# An antibody Fv against hydroxysteroid 17-beta dehydrogenase 1

Our target is hydroxysteroid 17-beta dehydrogenase 1: MDRTVVLITGCSSGIGLHLALRLASDPSQSFKVYATLRDLSTQGPLWEAAGSQGCPPGSLETLQLDVQDADSVAAARARVTEGRVDVLVCNAGRGLHGPLEMHSADAVGSVLDVNLVGMVQMLQAFLPDMKRRRSGRILVTGSMGGLMA

The starting Fv, with each chain numbered sequentially: VH: QVQLVQSGGEVKKPGASVKVSCKASGYTFTNFDISWVRQAPGQGLEWMGWIDTADGDTNYEQKFQGRVTMTTDTSTGTAYMELRSLTSDDTAVYYCARQPGFGIFPPLRGLMNVWGQGTTVTVSS VL: DIQLTQSPDSLAVSLGERATINCKSSQSLYYSTYQVNTLAWYQQKPGQPPKLLIYWANNRLSGVPDRFSGSGSGTDFTLTISSLQAEDVAVYYCQQSYTDTYTFGGGTKVDIK

Backbone model:
Amino acid sequence: MDRTVVLITGCSSGIGLHLALRLASDPSQSFKVYATLRDLSTQGPLWEAAGSQGCPPGSLETLQLDVQDADSVAAARARVTEGRVDVLVCNAGRGLHGPLEMHSADAVGSVLDVNLVGMVQMLQAFLPDMKRRRSGRILVTGSMGGLMA
Amino acid sequence: QVQLVQSGGEVKKPGASVKVSCKASGYTFTNFDISWVRQAPGQGLEWMGWIDTADGDTNYEQKFQGRVTMTTDTSTGTAYMELRSLTSDDTAVYYCARQPGFGIFPPLRGLMNVWGQGTTVTVSS
Amino acid sequence: DIQLTQSPDSLAVSLGERATINCKSSQSLYYSTYQVNTLAWYQQKPGQPPKLLIYWANNRLSGVPDRFSGSGSGTDFTLTISSLQAEDVAVYYCQQSYTDTYTFGGGTKVDIK
């Protein structure tokens, strides 16, 4: 099993969904993709597209993963049967629109928890193994909401 | 563009056989499976069976077991359904339909989102 | 074999009104491992092949108008057309894929009243 193991957060829609499909449908079959979703009930669009594109068997798998919940992250890591993640894509996140001072502290805190604390939890779970192996890459996607102030 | 084009309508006598073809285009044939579904005049849909286009494995509805043979020609991307020992009860429109391939995600099996145009088979004396 | 019973056999609904179609399965279609109900809904207009509308009981296929919705779980399922349009005149079928041997319901004919 020489495929590159990729784990992507935030795959219910948008960039995460499309990236997961692009890699899982790769004609060379070079990738095993773990597409994670906060709530598995939202996995329909991903599998509809995978089925429509005819993804190779075994190239795509969904995992429940809430980046804000350390136990969820640990459970998802345990489900990666290859015992490693070669590429971690931190894509889960939410945005806030408008000037920062117009939002409640609870709203700002919620976005920071998903975007930053969640990312820290992902790094804490996966980075030690990458460092031990001296191998692996971490990609972080930006939110348009995170660029606005 | 993804499509399934079936062979033309046929008129058969009781006791004969019919073989309907289903030519696939616009996608990798062996990445998807093919189901066959028929519909008698004024009646509902009746699933007949599926064929795994990658290895030729088949699964037939019990009613047709022993009378139906489903095959593929992967070099041309064509599926075939042969029904033997025809009776007037076999008069129907026969459809081929594409479904996600075995092993992608088990709950996707049987989701027929691309259909052929149908082939009318009439069995009369 | 899993039997699917649709009701009613036919219904007439005024343009713009709600149409409701039921499908009852002889056994549960819920796959707990994958957390989906393996029940689909198809539309068939006269002279045309069937068209997939809803998969896994409540997932609308891309491109299907949002007036179509599916609900239910286990053994009892419903297709709802929230505001019937003229082009929705068709026969509607439920279909199970819980096992490798698929079954269709008997169909429900929907007409404009």

Every structure and binding outcome here is a prediction from a modelled interface, not a measurement.

## Heavy-chain P100A and light-chain Y34L

The starting design is our template. Heavy-chain Pro100 rests against target Gly51, and the backbone of light-chain Tyr34 hydrogen-bonds to target Gln43. Replacing both is predicted to be very harmful. The mutant has no reliable placement; losing proline's rigidity may matter, but we cannot separate the mutations.

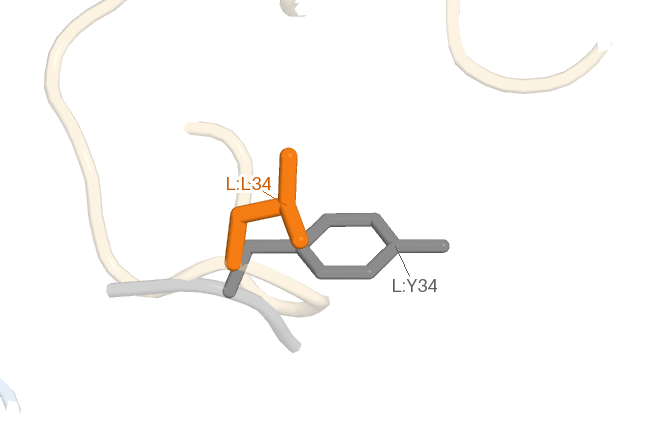
Light-chain Y34L on the template's pose, old side chain gray and new orange, with no target residue (blue in close-ups) near enough to draw. In every panel, a dashed line is a polar contact in that particular model; a bond that most other predictions lack is treated as absent in the text.

## Heavy-chain P100G with light-chain Y34F and L61F

The same two positions change, along with light-chain Leu61, which lies against target Glu48. The modelled interaction gets much weaker, and the pose is uncertain. Glycine might loosen CDR-H3, though any of the three could be responsible.

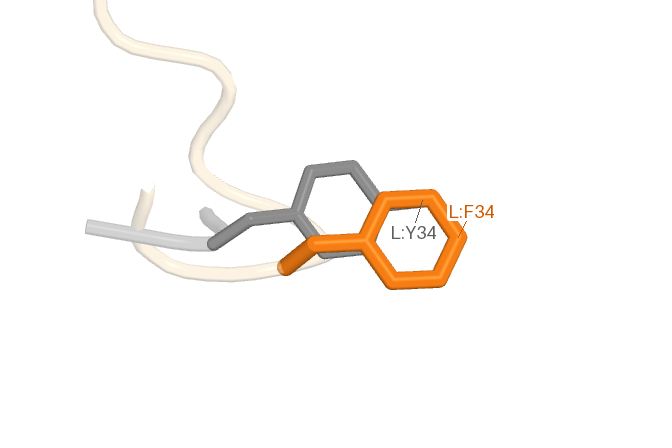
Light-chain Y34F, with no target residue near enough to draw.

## Light-chain Y55H

This framework tyrosine touches target Gly44 and Glu48, hydrogen-bonding to the backbone of the first and to the second. Histidine comes out far behind in the prediction. With no dependable pose, we can only infer that its shorter ring cannot reach both partners.

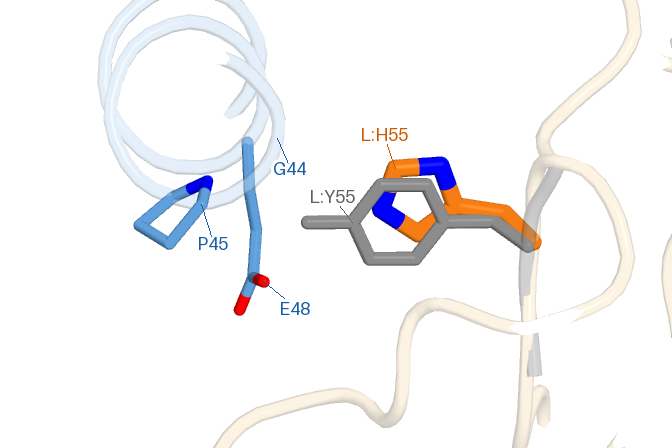
Light-chain Y55H on the template's pose, with target Gly44, Pro45 and Glu48.

## Heavy-chain F105S

Phe105, in CDR-H3, leans on target Trp47. Serine here is predicted to do great harm. The complex is no longer clearly defined, plausibly because a small polar side chain covers an indole poorly.

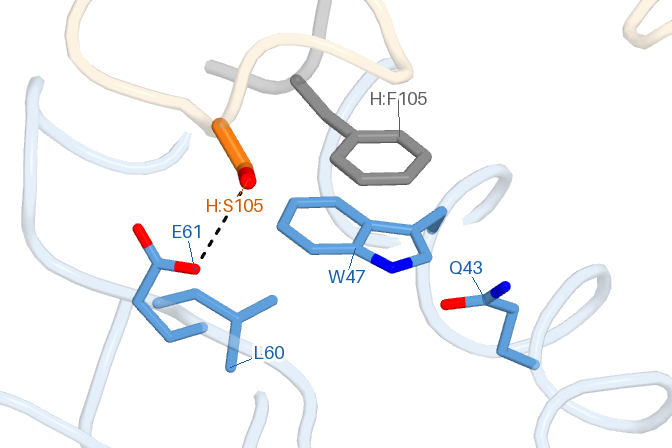
Heavy-chain F105S with target Gln43, Trp47, Leu60 and Glu61.

## Heavy-chain R98K

Arg98 only grazes target Ser52, and lysine keeps its charge. The modelled interaction weakens sharply, leaving no trustworthy pose. So slight a contact does not explain this; perhaps arginine's guanidinium group supports the base of CDR-H3.

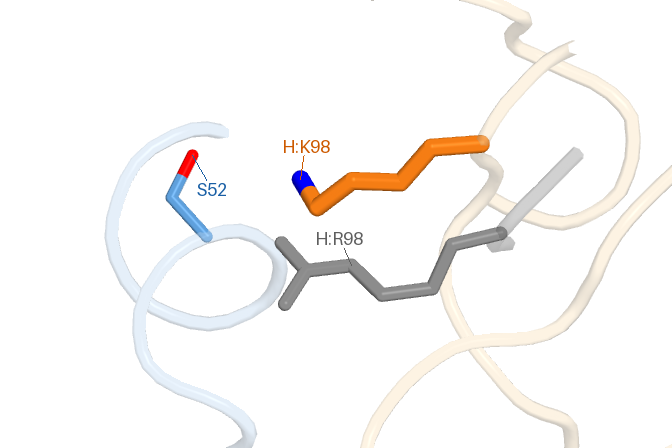
Heavy-chain R98K with target Ser52.

## Heavy-chain F32N and F105L

Phe32, in CDR-H1, covers target Ser52, Gln53 and Gly54, while Phe105 meets target Trp47. This mutant falls far behind in the prediction and has no settled placement. Two aromatic surfaces disappear together, so we cannot blame either alone.

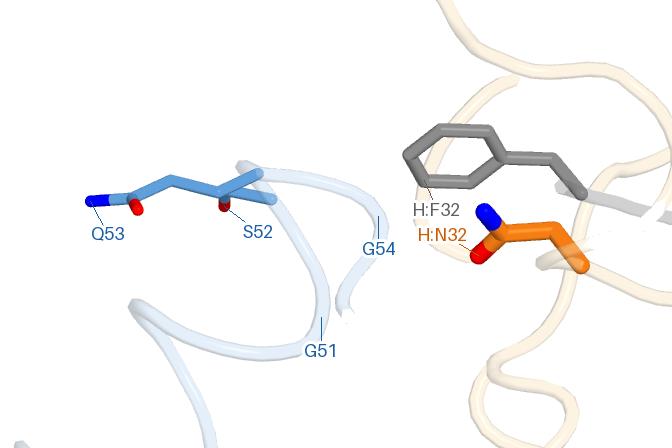
Heavy-chain F32N with target Gly51, Ser52, Gln53 and Gly54.

## Heavy-chain I104S

Ile104 nestles against target Trp47, Gly54 and Cys55. The mutation is predicted to be strongly harmful. New contacts cannot be assigned, but serine probably offers too little nonpolar surface to fill that space.

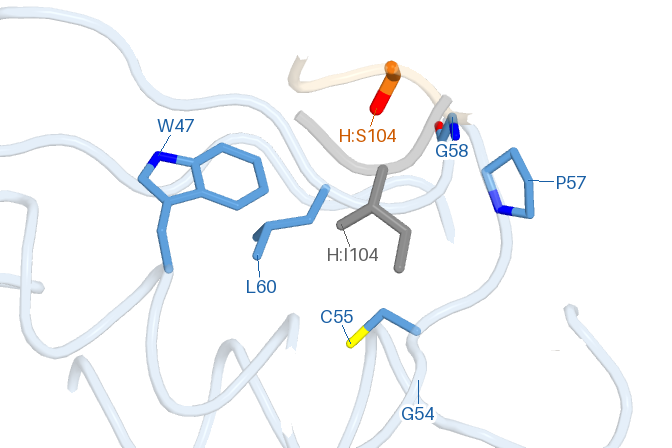
Heavy-chain I104S on the template's pose, with target residues including Trp47, Gly54 and Cys55.

## Heavy-chain I104V and L108Y with light-chain L61N

Heavy-chain Ile104 and Leu108 both contact target Trp47, and light-chain Leu61 touches target Glu48. With all three changed, the modelled interaction is far weaker. The pose is unreliable; shrinking one Trp47 partner while enlarging another may spoil the fit, but asparagine could also contribute.

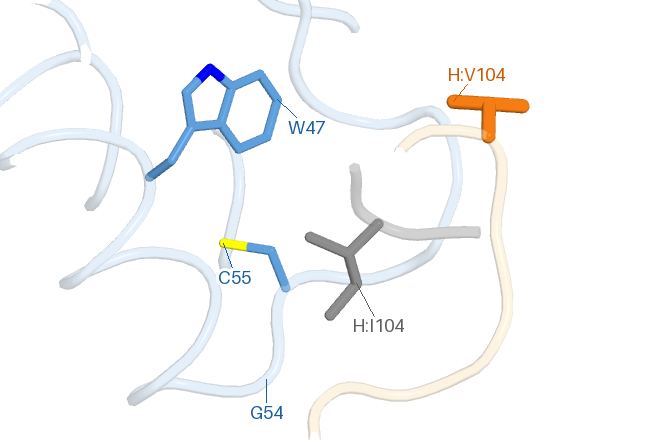
Heavy-chain I104V on the template's pose, with target Trp47, Gly54 and Cys55.

## Heavy-chain F32R

Here only the ring over target Ser52 to Gly54 changes. Arginine lands well behind in the prediction, without a convincing pose. A flexible, charged chain likely substitutes poorly for a flat face where the target's helix ends.

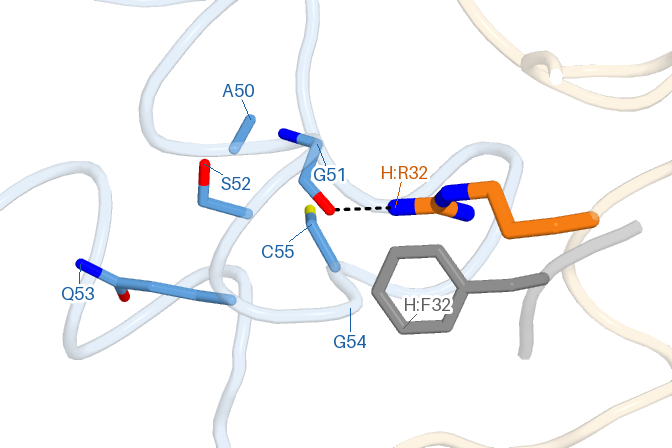
Heavy-chain F32R with target Ala50 through Cys55.

## Heavy-chain I104M and L108T

We return to Ile104 and Leu108, which share target Trp47. The pair of mutations is predicted to be very harmful. No clear arrangement emerges; methionine's different shape or threonine's smaller, more polar surface could each disturb the packing.

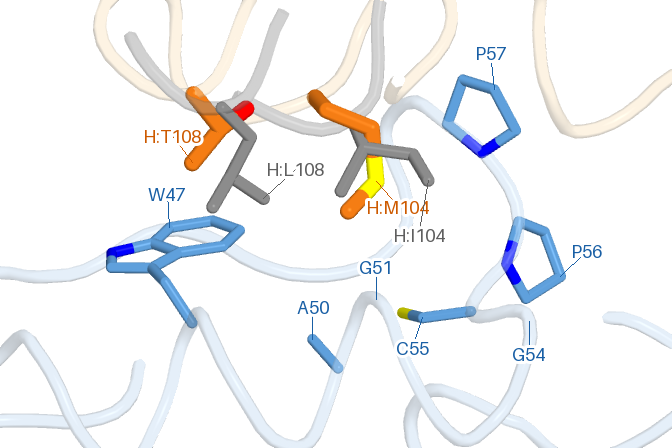
Heavy-chain I104M and L108T with target residues including Trp47, Gly54 and Cys55.

## Heavy-chain F32H and light-chain L61N

Heavy-chain Phe32 covers target Ser52 to Gly54, and light-chain Leu61 meets target Glu48. Again the modelled interaction gets much weaker, and placement is doubtful. Both contacts become more polar, which may be the trouble. Our template remains the starting design.

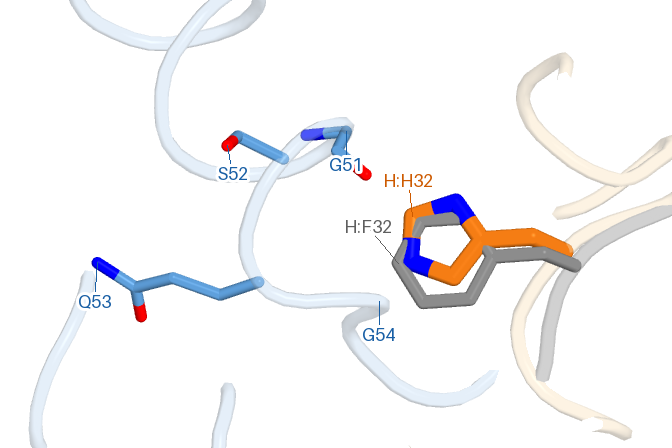
Heavy-chain F32H on the template's pose, with target Gly51 through Gly54.

## Heavy-chain N31R

Asn31, in CDR-H1, hydrogen-bonds to the backbone of target Gly54. Arginine comes out ahead in the prediction. It keeps that bond and also lies along target Gly54 and Pro56, so its longer chain probably adds useful surface. Light-chain Ser62 loses one hydrogen bond to target Glu48 but retains its backbone bond. This mutant becomes the template.

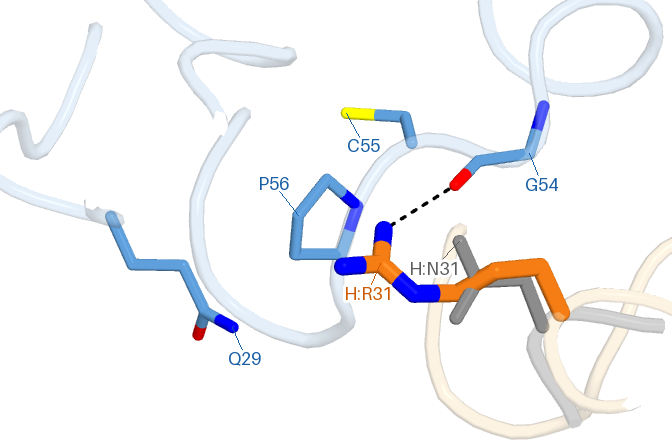
Heavy-chain N31R with target Gln29, Gly54, Cys55 and Pro56.

## Heavy-chain F32W and L108K

Phe32 sits over target Ser52 to Gly54, and Leu108 against target Trp47. The mutant is predicted to be far weaker than the template, which we keep. Its pose is unresolved; tryptophan may be too bulky, or lysine's charge unwelcome in a nonpolar cluster.

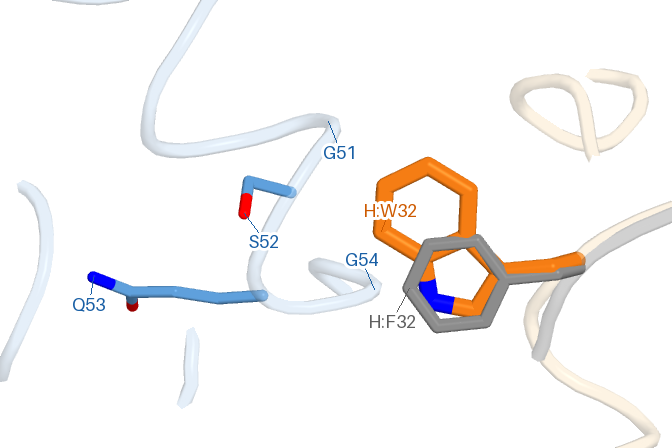
Heavy-chain F32W on the template's pose, with target Gly51 through Gly54.

## Heavy-chain F105I and N113M with light-chain L61F

Heavy-chain Phe105 contacts target Trp47, heavy-chain Asn113 has no steady partner, and light-chain Leu61 touches target Glu48. The modelled interaction gets stronger, giving us a new template. Ile105 still meets Trp47, Phe61 still meets Glu48, and Met113 brushes target Glu48 and Ser52. Better nonpolar packing is plausible, though no mutation earns individual credit. Evidently position 105 need not be aromatic, and L61F, earlier part of a losing mutant, is tolerated here.

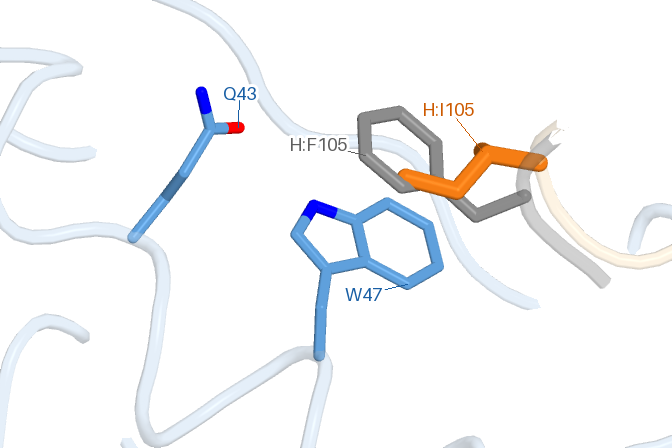
Heavy-chain F105I with target Gln43 and Trp47.

## Heavy-chain F102S and light-chain Y31E

Neither heavy-chain Phe102 nor light-chain Tyr31 touches the target consistently. Changing both is predicted to be helpful, and we carry them forward. The new residues make no steady contact either, so direct contacts do not explain the gain.

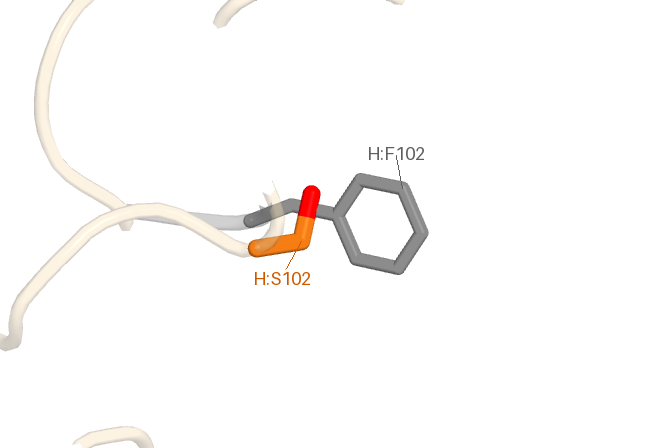
Heavy-chain F102S, with no target residue near enough to draw.

## The resulting Fv

That mutant is the overall best, far ahead of the start in the prediction: VH: QVQLVQSGGEVKKPGASVKVSCKASGYTFTRFDISWVRQAPGQGLEWMGWIDTADGDTNYEQKFQGRVTMTTDTSTGTAYMELRSLTSDDTAVYYCARQPGSGIIPPLRGLMMVWGQGTTVTVSS VL: DIQLTQSPDSLAVSLGERATINCKSSQSLYESTYQVNTLAWYQQKPGQPPKLLIYWANNRFSGVPDRFSGSGSGTDFTLTISSLQAEDVAVYYCQQSYTDTYTFGGGTKVDIK

It carries heavy-chain N31R, F102S, F105I and N113M, and light-chain Y31E and L61F. In its confidently modelled interface, heavy-chain Arg98 hydrogen-bonds to the backbone of target Ser52, and light-chain Tyr34 also bonds to target Glu61. Heavy-chain Arg31 keeps its packing but no longer shows its hydrogen bond.

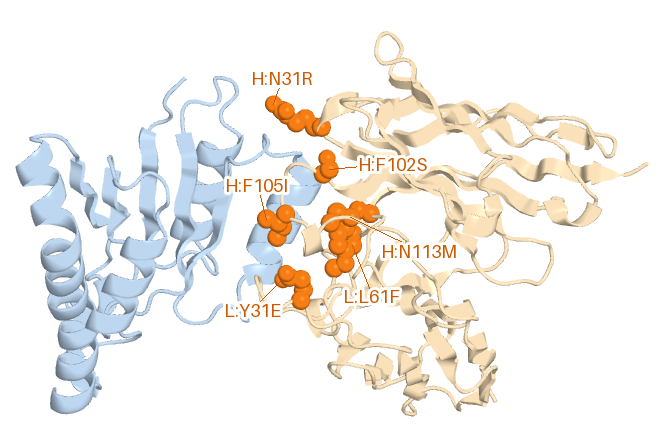
The final complex, target pale blue and Fv pale orange, with side chains that differ from the start as orange spheres.

## What this target wants

The predictions favor a hydrophobic cluster around target Trp47: heavy-chain Ile104, Leu108 and isoleucine or phenylalanine at 105, joined by light-chain Trp56. Along the same helix, they favor light-chain Tyr55 bridging target Gly44 and Glu48, with light-chain Phe61 or Leu61 and the Ser62 backbone also meeting Glu48.

Toward the helix's end, they favor heavy-chain Phe32 over target Ser52 to Gly54, Arg98 beside target Ser52, and the long Arg31 reaching target Pro56. Heavy-chain Pro100 and light-chain Tyr34 seem worth keeping, though neither is tested alone.

They disfavor serine at heavy-chain 104 or 105 and arginine at heavy-chain 32, where every mutant with any replacement falls behind. Even modest swaps, heavy-chain R98K and light-chain Y55H, carry large predicted costs.